Side-chain preferences of a minibinder against an ABC system middle component

The surface covered by the binder was largely helical, with hydrophobic side chains lying among lysines and glutamates and a strand and loops at one edge. It belonged to the middle component of a three-component ABC system from Enterobacterales, possibly a single domain of that protein. All complexes were modelled and all binding outcomes predicted from them; nothing was measured.

Target sequence: MKPIDLIALLHSPLWIASLLESFLSGAQRIKKDGLEFELIFLAIPILLDENALEHLSKGNIKSNMSKLLTNSNLQSSYFKSKWNIEHYKPVTKKAIIILSSLGKLSINSHITLHEPIKSITENDEYKKKHYKAAYNLGAMLAKEDSLDIIIKFGAI

Starting binder: MSEEEEREEEKEELRELAEMAFKEIAELKEKAEKTSDPAVLIEIYDDIFDLKIALVEIYKLIKQ

A model of the two together, with the target as the first chain:
Amino acid sequence: MKPIDLIALLHSPLWIASLLESFLSGAQRIKKDGLEFELIFLAIPILLDENALEHLSKGNIKSNMSKLLTNSNLQSSYFKSKWNIEHYKPVTKKAIIILSSLGKLSINSHITLHEPIKSITENDEYKKKHYKAAYNLGAMLAKEDSLDIIIKFGAI
Amino acid sequence: MSEEEEREEEKEELRELAEMAFKEIAELKEKAEKTSDPAVLIEIYDDIFDLKIALVEIYKLIKQ
């Protein structure tokens, strides 16, 4: 893990919460009831992988997981390592608590936003890239069952 | 000679582990239905996520 990635996560829990907001918005575009809750633990490890970020930021909501795995070299970056998933869990949990404390979430077996984002209005190109990637990832994961998703990433 | 029998015993042990993981997931889901506390729900679904990861690993070993 790069020091700058760790510093960004530790000093910007509100930014991580914003990424999850975009991620959940994308999922709700495809599946009204949102994602199975546990899938949220995949979001940040994938979005902070440079290859996955590039692929997802250039895609759309029609992109599928097979293309992500084929075109991003994601298999050789983070997702082979159980440690990368565990490393990002604390910041993901903090971000969920932030969104919940702001009254933005409905949490049960699925996780949904009350007011999903309809368009990205951010002017900063770095942030905009991440928000677009997060939205597309959410849409991608909403198309499949959680075990099928984990199989595809775990097979790496 | 008994390589086939040894493999079948290994697969049965793995199937038993998978059954235990499904049982734990079901118990955690029942626990989740009894709370609306976000902090508790996050930890329950963290555990469910880990059990689903373990299930995928178990099934990969059964298919070898």
């Amino acid at each position: 893990m790069k020091p700058i990635d760790l510093i960004a996560l530790l000093h910007s829990p509100l930014w991580i919460a914003s990424l999850l907001e975009s991620f959940l918005s994308g999922a709700q575009r495809i599946k009204k009831d949102g994602l199975e809750f546990e899938l949220i633990f995949l979001a940040i490890p994938i979005l902070l992988d440079e290859n996955a970020l590039e692929h997802l930021s250039k895609g759309n909501i029609k992109s599928n997981m097979s293309k992500l795995l084929t075109n991003s070299n994601l298999q050789s970056s983070y997702f082979k390592s159980k440690w990368n998933i565990e490393h990002y869990k604390p910041v993901t949990k903090k971000a969920i608590i932030i969104l919940s404390s702001l009254g933005k979430l409905s949490i049960n077996s699925h996780i949904t936003l009350h007011e999903p984002i309809k368009s990205i209005t951010e002017n900063d190109e770095y942030k905009k890239k991440h928000y677009k990637a997060a939205y597309n990832l959410g849409a991608m994961l909403a198309k499949e069952d959680s075990l099928d998703i984990i199989i595809k990433f775990g097979a790496i | 000679m008994s390589e086939e029998e040894e493999r079948e015993e290994e697969k049965e042990e793995l199937r038993e582990l998978a059954e235990m993981a499904f049982k734990e997931i079901a118990e955690l889901k029942e626990k989740a239905e009894k709370t609306s506390d976000p902090a508790v729900l996050i930890e329950i679904y963290d555990d469910i996520f880990d059990l689903k990861i373990a299930l995928v690993e178990i099934y990969k070993l059964i298919k070898q």

The 64-residue binder lay against the target through its second helix. Each mutant was made from, and compared with, the best design so far, called the parent. Mutations always refer to the binder.

(1) P38R/I42F/Y45F/K52G was predicted to be very harmful. No reliable complex emerged, so the cause was uncertain. In the parent, binder I42 and Y45 shared target F37, P38 touched target S100, and K52 formed a salt bridge with target E38. Glycine could not supply that bridge and generally destabilizes helices.

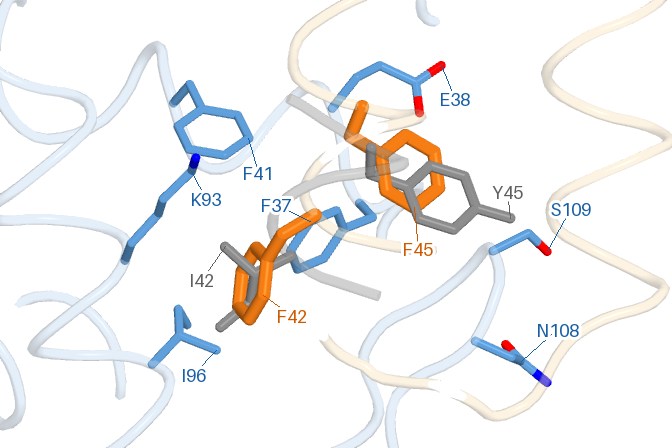
Binder Y45F and I42F near target F37, E38 and I96, with old side chains gray, new ones orange and target residues blue. Throughout, dashed lines are the polar contacts of just the one model drawn; a bond that most other predictions lack is treated as absent in the text.

(2) L41M/I48F/F49Y ranked far lower, and its placement was unresolved. Binder L41 had rested on target I107 and I48 had grazed target E38, while F49 sat among target F41, L42, I85 and I150. A hydroxyl may have been unwelcome in that hydrophobic pocket.

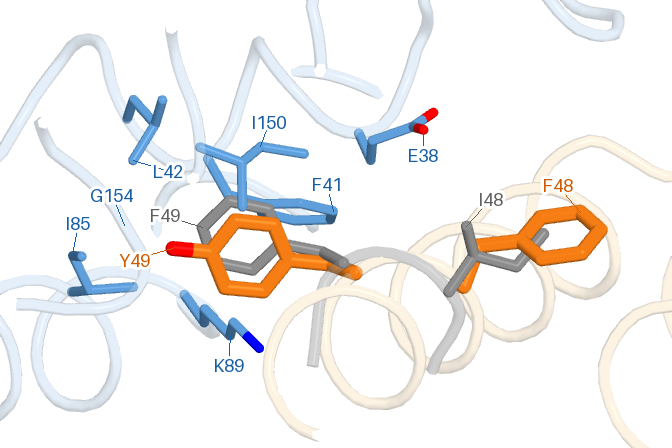
Binder F49Y and I48F near target F41, L42, I85 and I150.

(3) Y45I/D46P/K52R was far inferior by the score and gave no dependable model. Arginine kept the charge at 52, but proline removed the carboxylate linking binder D46 to target K89 and K93, and probably distorted the helix.

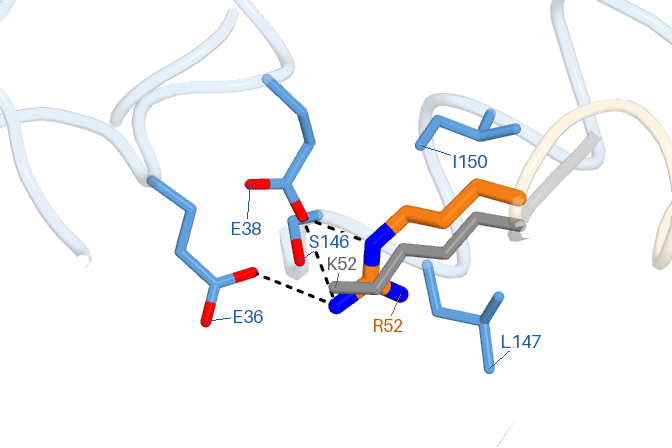
Binder K52R near target E36, E38 and L147.

(4) L41M/I42E/I48M/K52F was predicted to bind much more weakly. It could not be docked convincingly. One plausible cause was the charge introduced at 42, where the binder's isoleucine had packed against target F37, I96 and I97.

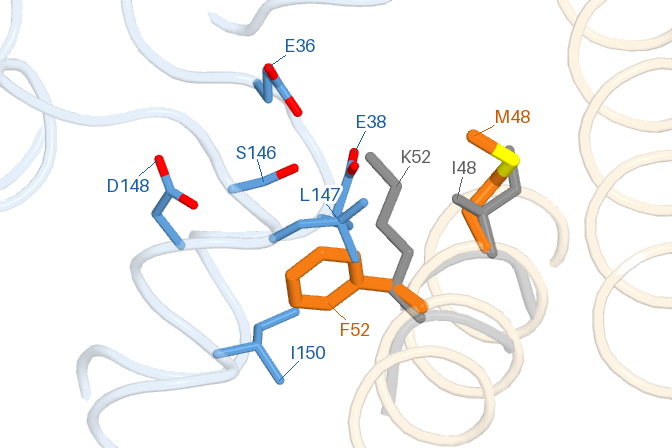
Binder K52F and I48M, laid onto the parent's pose, near target E38, L147 and I150.

(5) A32G/P38V/I53S/L55I ranked higher and became the parent. Binder V38 kept proline's contact with target S100 and also reached target I107, perhaps extending the hydrophobic patch. Binder S53 gave up most of the packing on target I150, I55 brushed target L147, and the unmutated Y59 now met target I151. Position 32 made no steady contact. No single mutation could be credited.

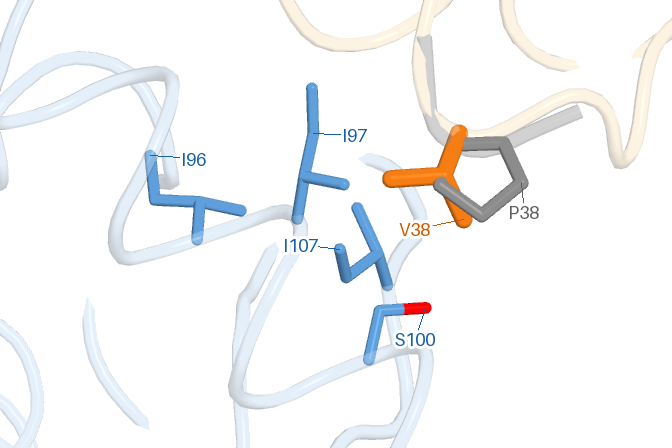
Binder P38V near target S100 and I107.

(6) With L41F/Y45F/D46L, the modelled interface deteriorated. The new phenylalanine at 41 reached beyond target I107 to F37, H110 and I111. However, binder F45 lost tyrosine's contacts with target N108 and S109, and L46 could not bridge to target K89 and K93. These polar losses may have outweighed the added packing.

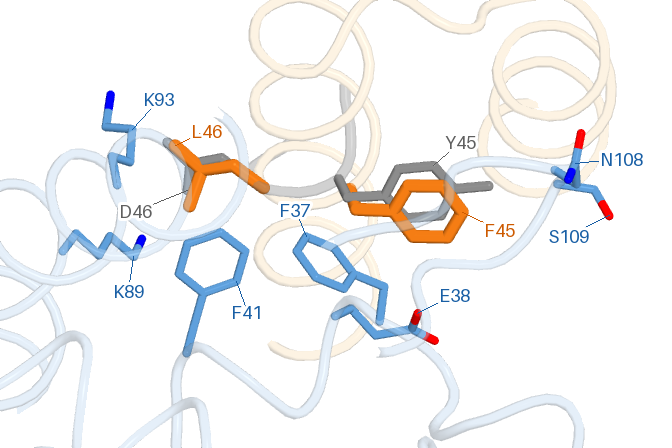
Binder Y45F and D46L near target F37, S109, K89 and K93.

(7) F22M/L41Y/Y45N/K52V also ranked lower. Binder M22 still touched target L147, and Y41 spread onto target F37, H110 and I111. Binder N45 hydrogen-bonded to the backbone of target E38 but no longer reached the target's N108–S109 loop. Valine at 52 kept target L147 and I150 while losing lysine's salt bridges to target E36 and E38. Again, extra bulk at 41 did not appear to offset losses elsewhere.

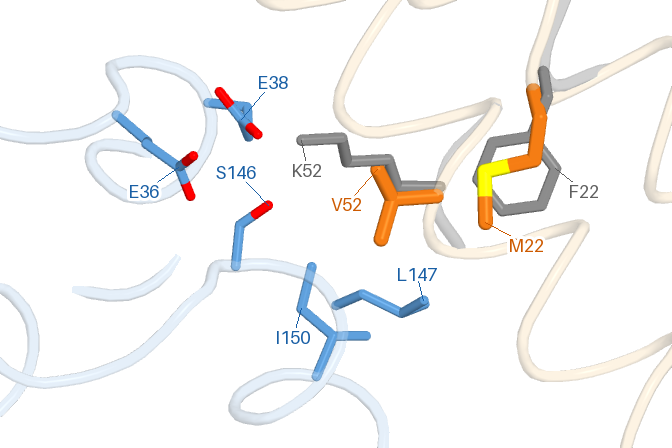
Binder K52V and F22M near target E38, L147 and I150.

(8) F22H/Y45A/F49V/D50E was predicted to be severely harmful, with no trustworthy binding mode. Shrinking both central aromatics presumably left too little to cover target F37 and fill the pocket by target F41.

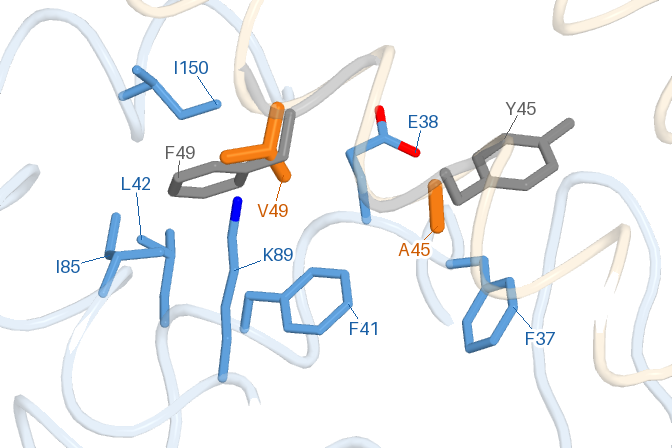
Binder F49V and Y45A near target F37, F41 and L42.

(9) F49D/D50Q/E57W ranked far below the parent. Binder D49 gained a salt bridge to target K89, but kept only target F41 of its hydrophobic partners and lay near the like charge of target E86. Binder Q50 and W57 lost the salt bridges to target K89 and K82, respectively. A new ion pair seemed a poor exchange for a buried ring.

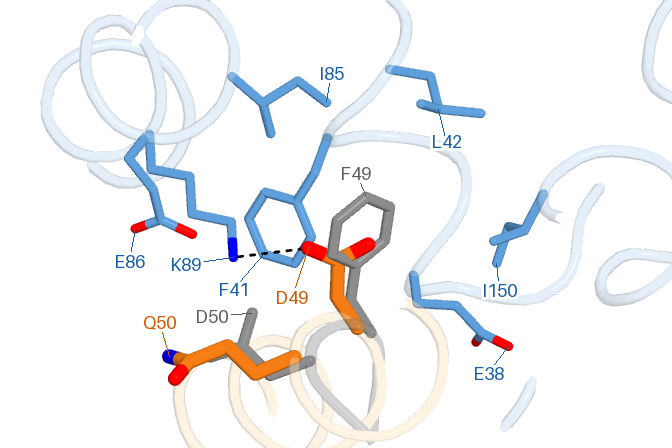
Binder F49D and D50Q near target F41, E86 and K89.

(10) For I42W/E43Y/D46I, much weaker binding was predicted. No credible arrangement was found. The mutant lacked both acids that had paired with target K93, and tryptophan may have been too large beside target I96 and I97.

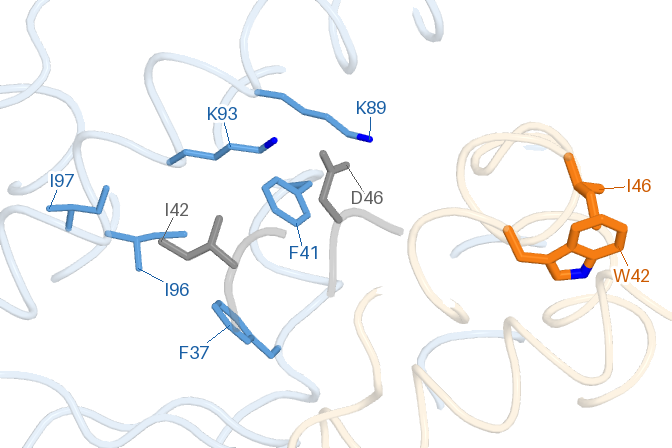
Binder I42W and D46I, laid onto the parent's pose, near target K93, I96 and I97.

(11) K29D/E43D/I48H/F49A was much inferior by the score, and its position on the target was uncertain. Alanine would have left the pocket of binder F49 nearly empty, and the shorter acid at 43 may not have reached target K93.

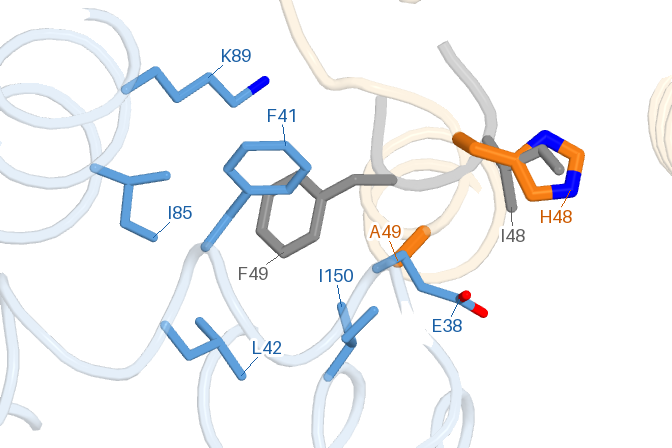
Binder F49A and I48H, laid onto the parent's pose, near target E38, F41 and L42.

(12) D50E/K52H/S53P made the modelled interface deteriorate sharply. Binder E50 added a salt bridge to target K82, but H52 lost those to target E36 and E38, along with contacts to target S146 and L147. Binder F49 also parted from target I150, possibly because proline disturbed the helix one turn away.

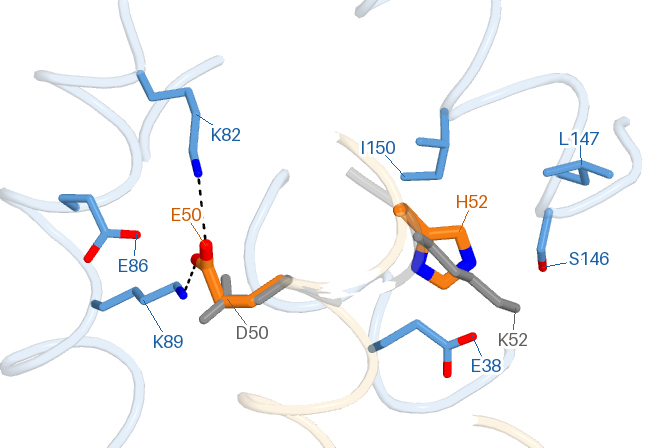
Binder K52H and D50E near target E38, K82, K89 and I150.

(13) L41F/E43L/D46N/K52E ranked far lower and yielded no reliable structure. It neutralized the acids facing target K93 and placed a negative charge where the parent met target E36 and E38. Either change could have spoiled the charge match.

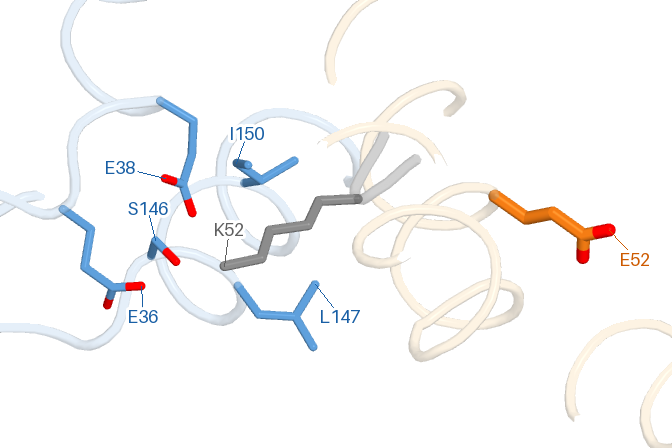
Binder K52E, laid onto the parent's pose, near target E36 and E38.

(14) E43Y/K52D/E57R was likewise predicted to be very harmful, with no convincing complex. It removed the partner of target K93 at 43 and reversed two charges, probably setting acid against target E38 and base against target K82.

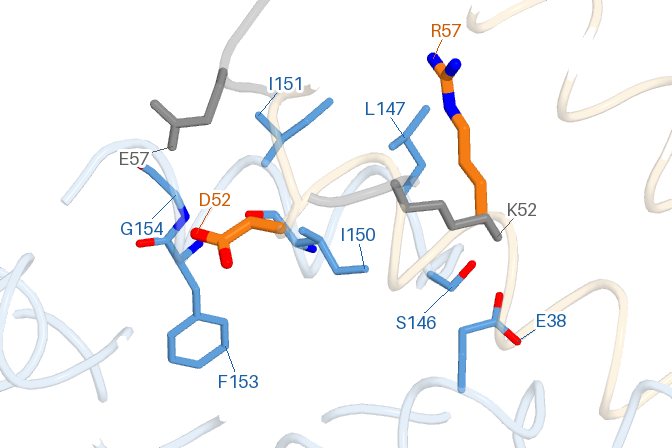
Binder K52D and E57R, laid onto the parent's pose, near target E38, I150 and I151.

(15) L17E/K52L/V56A was predicted to bind more tightly and replaced the parent. Binder L52 gave up lysine's salt bridges and its hydrogen bond to target S146, yet still packed on target E38, L147 and I150, suggesting that packing mattered more here than charge. Binder A56 retained target I150 and I151, and I55 settled onto target L147, although Y45 lost target N108 and K60 lost a hydrogen bond to the backbone of target G154. Position 17, on the first helix, had no steady target contact. The three effects could not be separated.

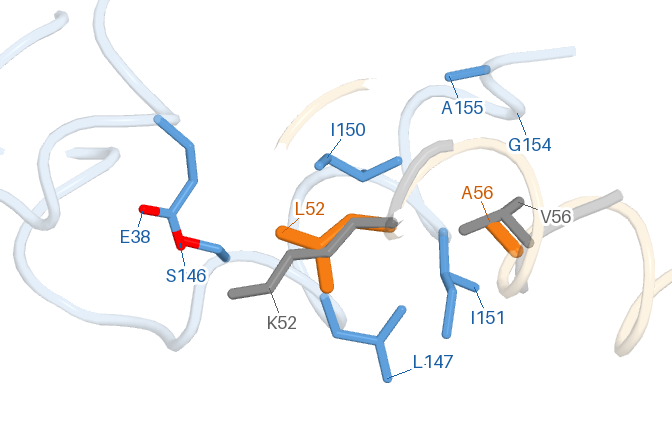
Binder K52L and V56A near target L147, I150 and I151.

(16) V38P/L52Y/S53R was predicted to be harmless, ranking about level with the parent, which was kept. Binder P38 lost target I107, while Y52 added target S146. Binder R53 packed on target I85 and I150 and paired with target E86, but approached the positive target K89. Gains and losses may have cancelled.

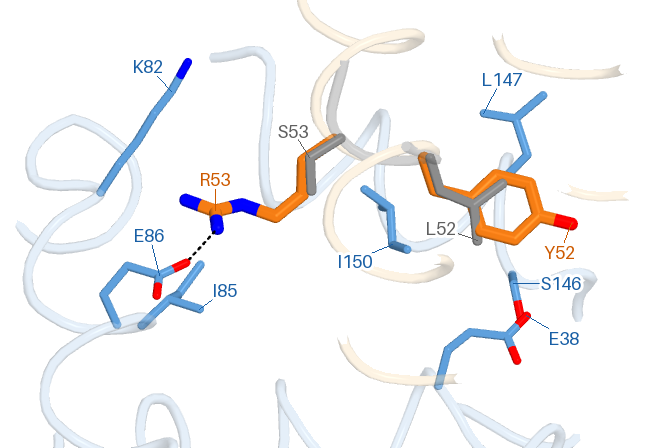
Binder L52Y and S53R near target I85, E86, S146 and I150.

(17) Y45M/F49V/A56L ranked far lower. The binder shifted: M45 moved toward target F41, K93 and I96, V49 retained only target F41 and K89, and L56 reached target I85 and F153. Binder V38 and L41 both left target I107. The aromatic pair may therefore have held the helix in register.

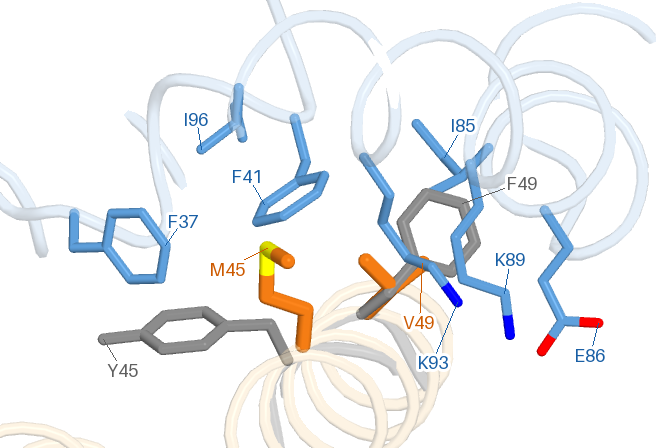
Binder F49V and Y45M near target F37, F41 and K89, with the old binder laid onto the new pose.

(18) Y45F/D46G/L52M/I55V was inferior by the score. Binder F45 kept tyrosine's partners and M52 added target S146, but V55 loosened from target L147. Glycine at 46 left only a backbone hydrogen bond to target K89 in place of the salt bridges to target K89 and K93, a likely cause of the decline.

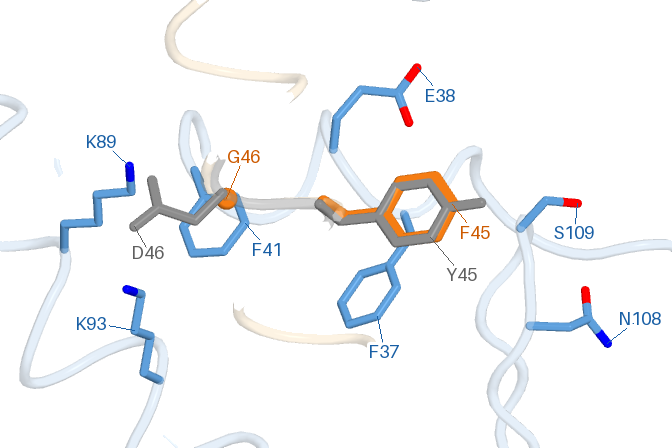
Binder Y45F and D46G near target F37, K89 and K93.

(19) V38I/A39E/L52M left the ranking essentially unchanged, and the parent stood. Binder I38 exchanged target S100 for I96 while keeping I107, E39 only skimmed target I97, as alanine had, and M52 again reached target S146. Methionine thus seemed acceptable at 52.

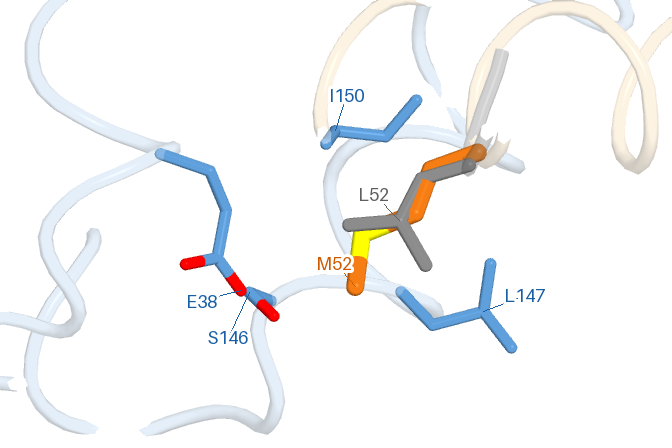
Binder L52M near target E38, S146, L147 and I150.

The best design overall was mutant 15, carrying L17E/A32G/P38V/K52L/I53S/L55I/V56A. It ranked far above the start, and its interface was modelled with confidence.

Final binder: MSEEEEREEEKEELREEAEMAFKEIAELKEKGEKTSDVAVLIEIYDDIFDLLSAIAEIYKLIKQ

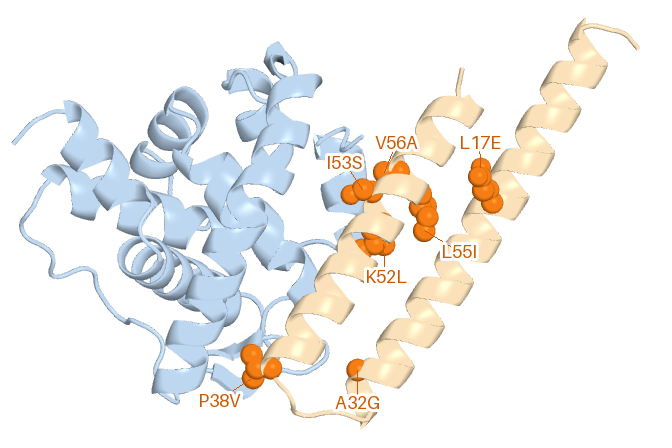
The final complex, with the target pale blue, the binder pale orange and side chains that differ from the start as orange spheres.

The predictions favored a helix anchored by phenylalanine at 49, among target F41, L42, I85 and I150, with tyrosine at 45 over target F37 and isoleucine at 42 against target I96 and I97. Acids at 43, 46 and 50 complemented target K89 and K93. Every mutant altering one of these six positions ranked lower, although none changed it alone.

The flanks were more permissive. Valine or isoleucine at 38 and leucine at 41 suited target I107. Leucine, methionine or tyrosine served at 52 against target L147 and I150, with isoleucine at 55 and alanine at 56 alongside. The predictions argued against shrinking the central aromatics, removing the acids that face the target's lysines, putting an acid at 42, 49 or 52, and placing proline in the middle of the binding helix.